Designing a minibinder against xylose isomerase

The target is xylose isomerase from Lactobacillaceae, possibly a single domain of it: MRKDFAVRAHDIPGTDDLELLTRNIKMRNIHTLAFAPAISLAATTHGGEKVSTGLANYVRRLFAAADIEIGTLSCYVNLIDPDINKRAKVINRFQHYLQLAPSFGTNIVATETGSVDPAFAFTEANFKPEPFETLLDTIAQLLPIAHEFGTFIALEPGVNHPLYSLERTEQLLTHFNYDPALALIIDPVNLILPEKDNVETILKEAFERFNSRIVAVHLKDYAWTPNAPRLLKTVVPGTGQVNFRQLLEIAEHYQPFGLKCLDELPNGQLDKTLELPVLAPYRS

The starting binder is: MSLEEFEREEEELRRMLRELKKTNDAAYKEFFYAFVRFMIVLDEYRNSKGKSKKERRKLRKALEALIKAMYELYREAKEEAEKKR

A model of the two together, with the target as the first chain:
């Protein structure tokens, strides 16, 4: 696989066994990861609470020996948790990941923007001014650490979060005067609406507005599903409504070397997905 | 309609969402996505001070059409719930 093509490390067998995980990644000819210590090293890190420089350096050395790099360090936490004590712990964890990311061999720490509902059930309350103001306050607390360590806060917008649109994303960036430590991950499926379900148009618009800020494009497929919680389910890539050829053409047009990451796969379908004809340019 | 009037409609649409969540979950999910679209256009309108009169008018018309469509969805969902009593 090309080095600008990434997968999530936790879609590969080897949880809490770094040597096995590394062999399983190498066996698939994968060179770049979205890496979540809280998931791939769940027991080792106590659910991501205990991540040290020593562990980060060890992971980096082991992966590098197998020609594997971490493209993004995943710290998907609720940045606006309504419990102020939980929110303080989340902020402290994200600050710690911003410090450790270079030791992991990356400068990108990734997250969604949270929800007023700890269970992330659909709620329009996320769209009120107050959750957005809480997000801005949290980001303001993260920026000094990002500046100190030369790392990026990579935010992923989605319809059930305070950062629910490209318009809200522009507001956030404008509020911080386009601070160079602010970055974006765009998963256009997380922004799709039923009556205008053109993920390719959403991705193109995101690049037209925010190209220099987009550090990764997430790749997943979906189908509208009446009984599903969001009226949609993620499906095996190539079996749903995404035109992956067009989506990848847009990504390559705006960012020839930009990171493309396979996201959310149903039922462990990674190996089947890697064989898709549309991914042929990324194999080898 | 003025921005202040759209913001009053926003609160009414939120009330409808909360009611539908309790009484008609299928309608709630459809209404939720319509509300996301309303909020996207409303955010764009709030940020349109420097845009042309034509662009601002297009946004106002889009907001008015979305409100009308959402009231129709709400009315239909209420009628559906009454039939099941």
């Amino acid at each position: 696989m090309r080095k600008d093509f990434a997968v999530r490390a936790h879609d590969i067998p080897g949880t809490d066994d770094l040597e096995l995980l590394t062999r399983n990644i190498k066996m698939r000819n994968i060179h770049t990861l979205a890496f979540a210590p809280a998931i791939s090293l769940a027991a080792t890190t106590h659910g991501g609470e205990k991540v040290s420089t020593g562990l980060a350096n060890y992971v980096r050395r082991l992966f590098a020996a197998a020609d594997i790099e971490i493209g993004t360090l995943s710290c998907y936490v609720n940045l606006i948790d309504p419990d102020i004590n939980k929110r303080a712990k989340v902020i402290n964890r994200f600050q710690h990941y911003l410090q450790l990311a270079p030791s992991f061999g990356t400068n990108i720490v990734a997250t969604e923007t949270g929800s007023v509902d700890p269970a992330f059930a659909f709620t329009e309350a996320n769209f009120k001014p107050e959750p957005f103001e809480t997000l801005l306050d949290t980001i303001a607390q993260l920026l000094p650490i990002a500046h100190e360590f030369g790392t990026f806060i990579a935010l992923e917008p989605g319809v059930n979060h305070p950062l629910y649109s490209l318009e809200r994303t522009e507001q956030l960036l404008t509020h911080f005067n386009y601070d160079p430590a602010l970055a974006l991950i765009i998963d256009p499926v997380n922004l799709i609406l039923p009556e205008k379900d053109n993920v390719e148009t959403i991705l193109k618009e995101a690049f037209e507005r925010f190209n220099s800020r987009i550090v990764a494009v997430h790749l997943k497929d979906y189908a509208w599903t009446p009984n599903a919680p969001r009226l949609l389910k993620t499906v095996v890539p190539g079996t749903g409504q995404v035109n992956f050829r067009q989506l990848l053409e847009i990504a390559e047009h705006y960012q020839p070397f930009g990171l493309k990451c396979l996201d959310e796969l149903p039922n462990g379908q990674l190996d089947k997905t890697l064989e898709l004809p549309v991914l042929a340019p990324y194999r080898s | 309609m003025s921005l202040e009037e759209f913001e009053r409609e926003e609160e009414e649409l939120r009330r409808m969402l909360r009611e539908l969540k309790k009484t008609n979950d299928a309608a709630y999910k459809e209404f939720f996505y319509a509300f996301v679209r309303f909020m996207i256009v409303l955010d764009e309108y709030r940020n349109s001070k420097g845009k042309s009169k034509k662009e601002r008018r297009k946004l106002r018309k889009a907001l008015e059409a979305l409100i009308k469509a959402m009231y129709e969805l709400y009315r239909e969902a209420k009628e559906e719930a009454e039939k099941k009593r």

All structures here are predicted, and every verdict on binding is computed from them rather than measured.

The first candidate makes two substitutions in the starting binder, L17Y/Y28K. L17, in helix 1, rests against target E124, and Y28, in helix 2, hydrogen-bonds to the backbone of target F122. In the presence of L17Y/Y28K, predicted binding appears greatly diminished. The binder cannot be placed reliably on the target, so there are no new contacts to inspect, and the pair does not tell us which change is responsible. The starting design remains the current lead.

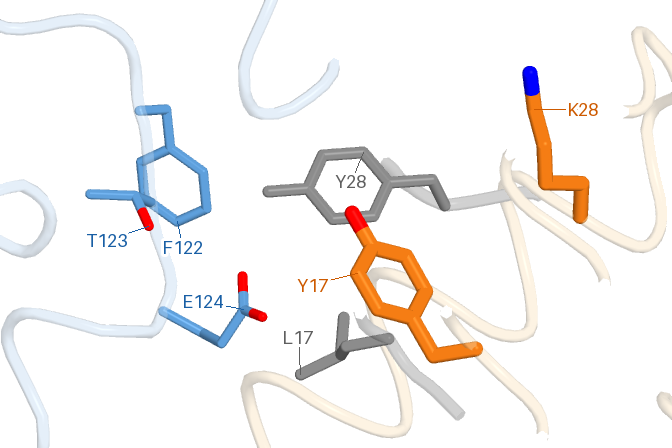
L17Y/Y28K is shown near target F122, T123 and E124, with old side chains in gray, new ones in orange and target residues in blue. In every panel, a dashed line is a polar contact in that particular model; the discussion ignores those that don't recur across predictions.

Next comes L17H/Y33F. Binder L17 touches target E124, while Y33, in helix 2, lies among target F122, L193, P194, R230 and L231 and hydrogen-bonds to the R230 backbone. The prediction marks L17H/Y33F as probably a far worse binder. No trustworthy arrangement of the complex emerges. Phenylalanine lacks the hydroxyl that likely makes that hydrogen bond, and histidine is more polar than leucine, so either could contribute. Neither is kept.

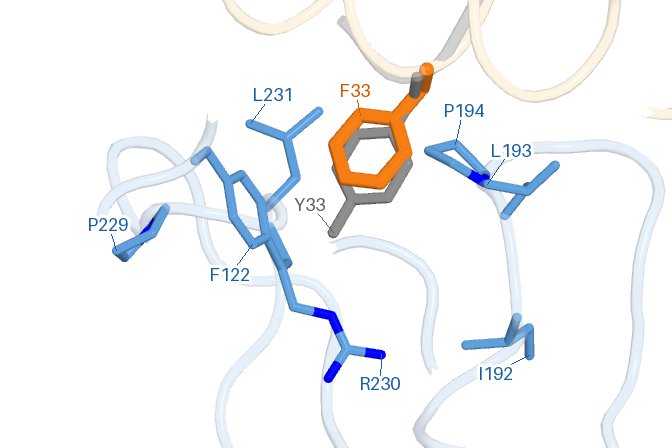
Y33F is shown with target F122, L193, P194, R230 and L231.

Now take L17Y alone, replacing the leucine beside target E124. Here is what L17Y does to this binder: it sharply lowers predicted affinity. The binder's placement is again uncertain, so this substitution suffices to do harm without Y28K. A plausible inference is that position 17 has room for an aliphatic side chain but accommodates a ring poorly. The leucine stays.

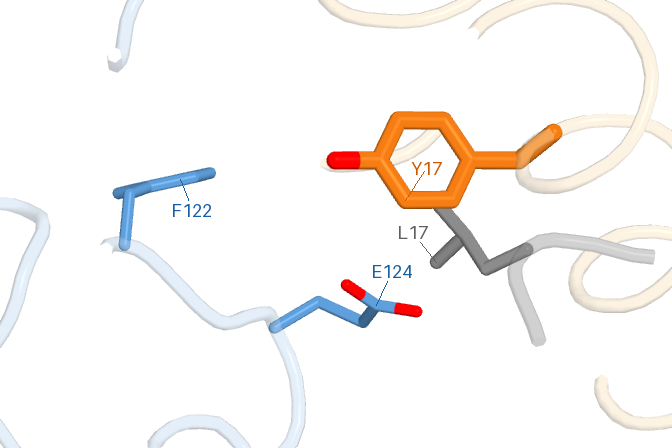
L17Y is shown beside target F122 and E124.

The next candidate is R14F, in helix 1, where the arginine hydrogen-bonds to the backbone of target E124 and leans against target K128. Variant R14F behaves in the prediction as an improved binder. The new ring touches target E124, F127 and K128. Binder Y28 gains a hydrogen bond to the E124 backbone, while binder F35 and M39 lose contact with E124 and F127, respectively. Phenylalanine probably suits this patch because it covers an aromatic ring and the carbon portions of charged residues without putting a positive charge beside a lysine. This candidate becomes the current lead.

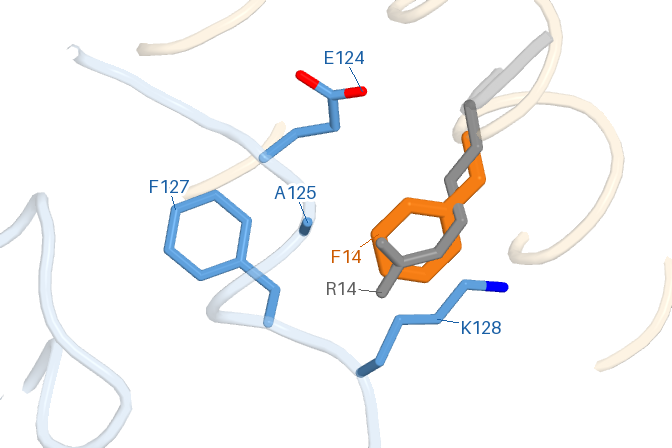
R14F is shown with target E124, A125, F127 and K128.

On that background, K29V/R37V changes two residues of helix 2. Binder K29 lies against target P229 and L231, and binder R37 touches target L193 and K196 while hydrogen-bonding to the P194 backbone. For K29V/R37V, the predicted direction of binding is steeply downward. There is no dependable model of the bound state. Valine may be too short to reach these loops, and it also favors helices less than either original residue, but the two substitutions cannot be judged separately. Both are dropped.

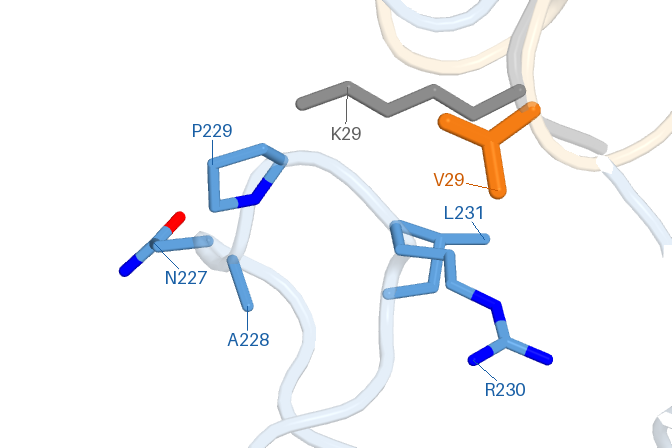
K29V, overlaid on the earlier design's pose, is shown beside the target loop from N227 to L231.

A62E takes us to helix 3, where the alanine has no consistent contact with the target. In the presence of A62E, modelled binding appears much diminished. The binder has no well-defined position on the target, and the contacts do not explain why. The alanine is retained.

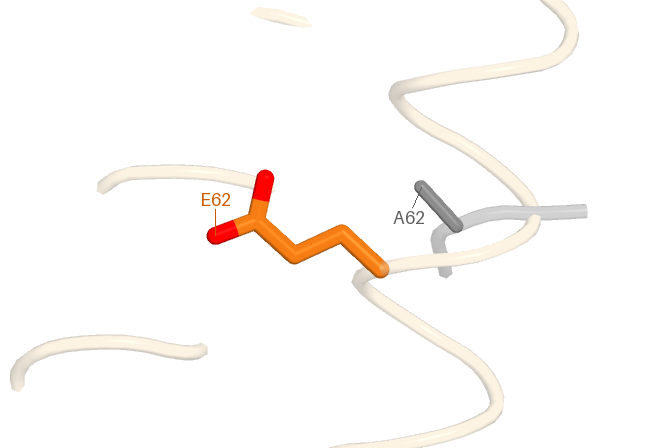
A62E is shown on the binder, with no target residue near enough to draw.

D43S alters a helix 2 aspartate that hydrogen-bonds to target Y164 and forms a salt bridge with target R168. By prediction, D43S is probably a much worse binder. The complex is too uncertain to read contacts from. Serine is shorter and uncharged, so it cannot keep the salt bridge and may not reach the tyrosine, which could account for the loss. The current lead stands.

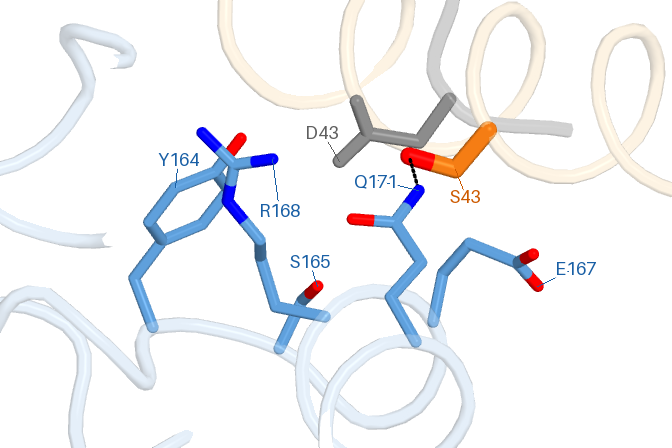
D43S is shown with target Y164, S165, E167, R168 and Q171.

Consider next L17I/E44K. Binder L17 sits against target E124, and binder E44, in helix 2, lies close to another negative charge, target E167. Here is what the pair does: it raises predicted affinity substantially. I17 keeps the contact with E124, and K44 lies along E167 and forms a salt bridge with it. Elsewhere, binder F32 and V36 reach target V159 and binder R37 pairs with target E195, though binder Y28 loses its bond to the E124 backbone. Turning repulsion into attraction is an appealing explanation, but this candidate alone cannot divide the credit. Both substitutions join R14F in the current lead.

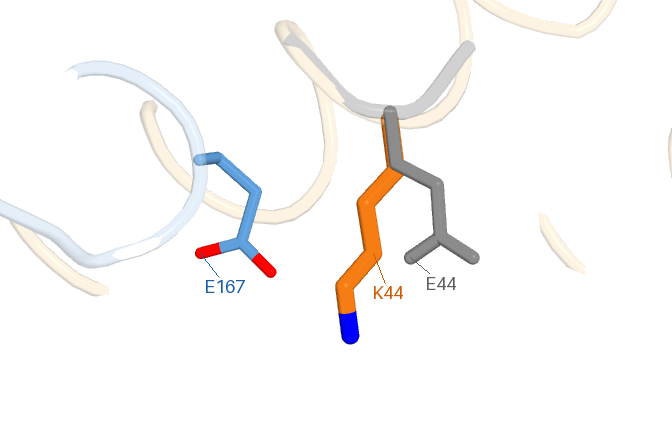
E44K is shown beside target E167.

M39R replaces a helix 2 methionine that nestles against target F127 and Y164. Variant M39R behaves as a compromised binder in the prediction. The arginine still touches both rings and adds hydrogen bonds to Y164 and the F127 backbone, but it also approaches target R168. Repulsion between the arginines, with the cost of partly burying a charge, may outweigh the new bonds. Methionine is kept.

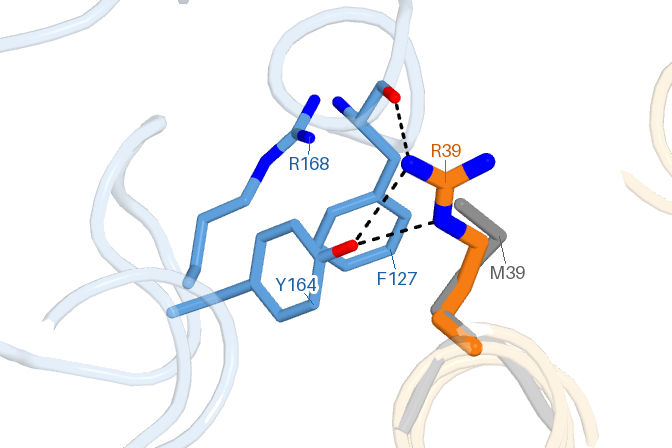
M39R is shown with target F127, Y164 and R168.

F14R restores the original arginine where the binder's phenylalanine covers target E124, F127 and K128. For F14R, the direction of computed binding is downward. R14 touches E124 and K128 and recovers its hydrogen bond to the E124 backbone, but it does not contact F127. Among other shifts, binder R18 gains a salt bridge with E124 and binder F32 loses target V159. The exchange has now favored phenylalanine on two backgrounds, suggesting that aromatic packing is worth more here than the hydrogen bond. F14 stays.

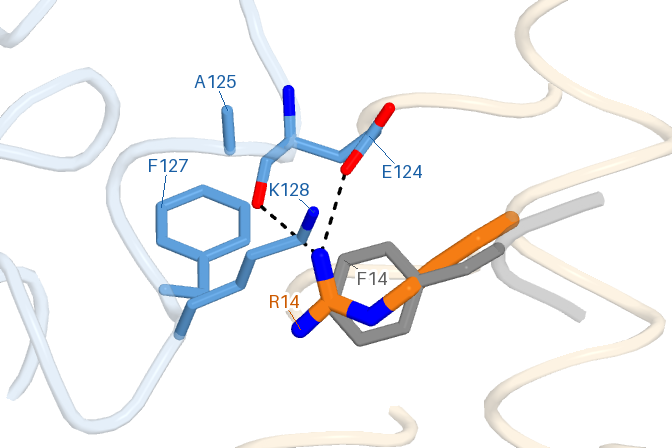
F14R is shown with target E124, A125, F127 and K128.

K44E returns glutamate to the position where the binder's lysine pairs with target E167, leaving I17 in place. In the presence of K44E, predicted binding appears strongly diminished. E44 again sits near the like charge of E167, and a salt bridge to target R209 evidently does not compensate, nor do new ones from binder K21 and D43. Because only position 44 changes, this candidate isolates the value of the lysine, which probably comes from complementing E167. The current lead keeps K44.

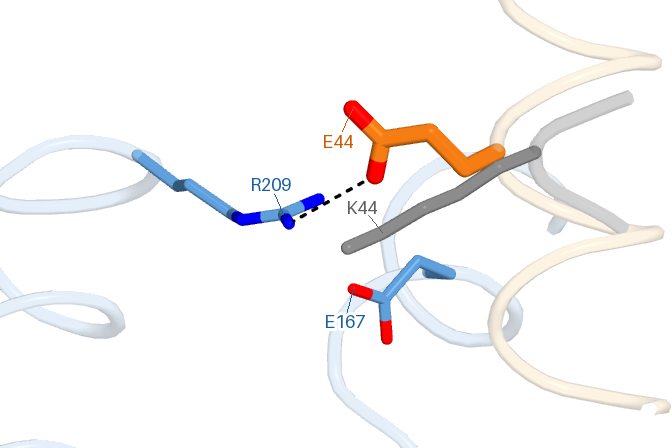
K44E is shown with target E167 and R209.

K29F changes the binder lysine that runs alongside target P229 and L231. The computed verdict on K29F is that it is probably a neutral change. The ring contacts target F122, R230 and L231, and binder D43 gains a salt bridge with target R168. Meanwhile binder F32, Y33 and R37 lose their contacts with target N160, F122 and E195, respectively. Gains and losses may roughly cancel, and a positive charge seems dispensable at position 29. The substitution is not carried forward.

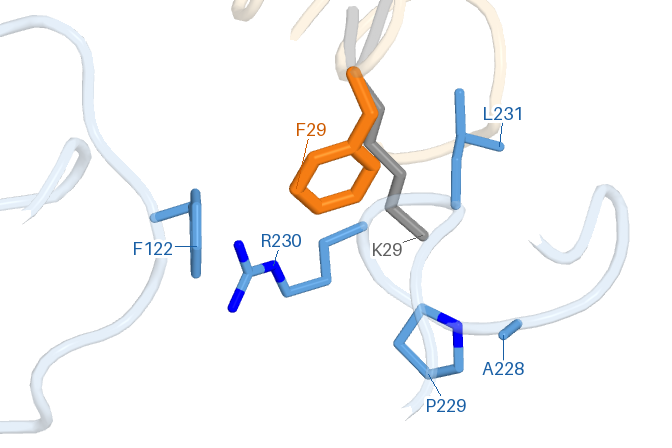
K29F is shown with target F122 and the loop from A228 to L231.

F32Y adds a hydroxyl to a helix 2 ring surrounded by target F122, T123, F127, V159 and N160. Here is what F32Y does to the binder: it lowers expected affinity by a wide margin. The tyrosine retains only the F122 contact. Binder K21 also loses its hydrogen bond to the F122 backbone, and binder R37 its salt bridge with target E195. The pocket probably offers neither room nor a partner for the hydroxyl, so the ring cannot seat as before. Phenylalanine remains.

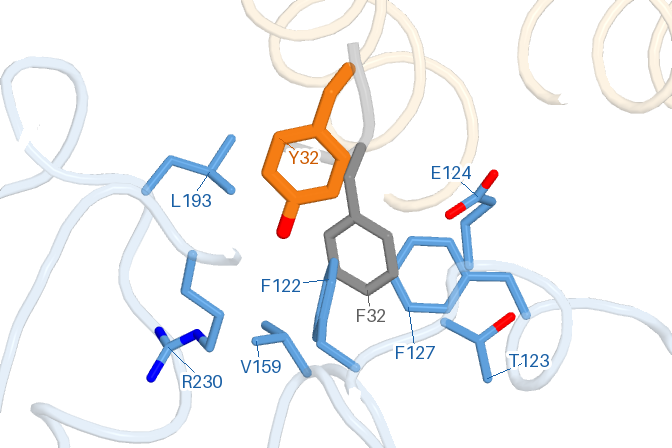
F32Y is shown among target F122, T123, F127, V159 and L193.

Y33R replaces the binder tyrosine that now touches target F122, L193, P194, W224, R230 and L231 and hydrogen-bonds to the R230 backbone. Variant Y33R is predicted to behave as a weaker binder. The arginine forms a salt bridge with target E195 but keeps only L231 of the former partners, and binder K21 and Y28 both lose their bonds to the F122 backbone. A flexible, charged chain seems a poor replacement for a broad ring on this largely nonpolar surface. The current lead is unchanged.

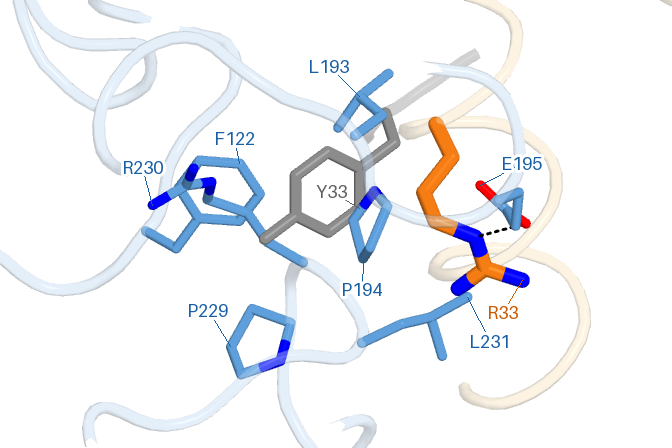
Y33R is shown with target F122, L193, P194, E195, R230 and L231.

The best design overall carries R14F/L17I/E44K. It is predicted to bind far better than the starting design, and its interface is modelled with confidence. Its sequence is: MSLEEFEREEEELFRMIRELKKTNDAAYKEFFYAFVRFMIVLDKYRNSKGKSKKERRKLRKALEALIKAMYELYREAKEEAEKKR

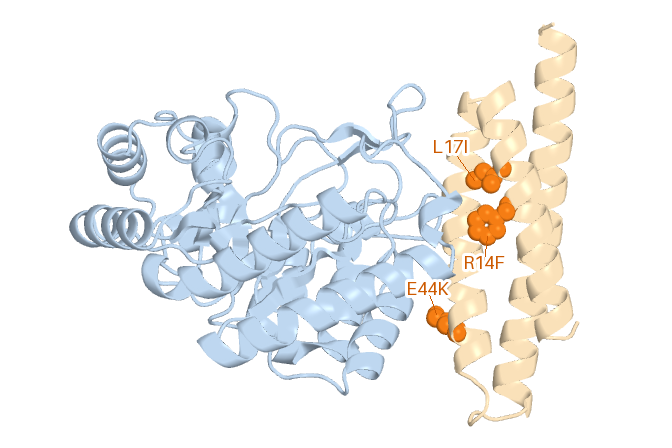
The whole final complex is shown with the target in pale blue, the binder in pale orange and the R14F/L17I/E44K side chains as orange spheres.

Against this target, the predictions favor a nonpolar center on binder helix 2. Position 32 prefers phenylalanine to tyrosine among target F122, F127 and V159, while position 33 suits a tyrosine that spans the loops bearing target L193 and L231 and bonds to the R230 backbone. Binder F35, V36 and M39 complete the cover over target F127. On helix 1, phenylalanine is favored at 14 and an aliphatic residue at 17, although isoleucine is never compared with leucine in a single substitution.

Around that center, the predictions favor complementary polar groups: lysine at binder 44 opposite target E167, and aspartate at 43 near target Y164 and R168. Binder R37 pairs with target E195, though it is not tested alone, and position 29 accepts lysine or phenylalanine. The changes to avoid in the binder are glutamate at 44, arginine at 14, 33 or 39, tyrosine at 17 or 32, serine at 43, and valines at 29 and 37 together. Glutamate at 62 is also disfavored, so even positions away from the interface call for care.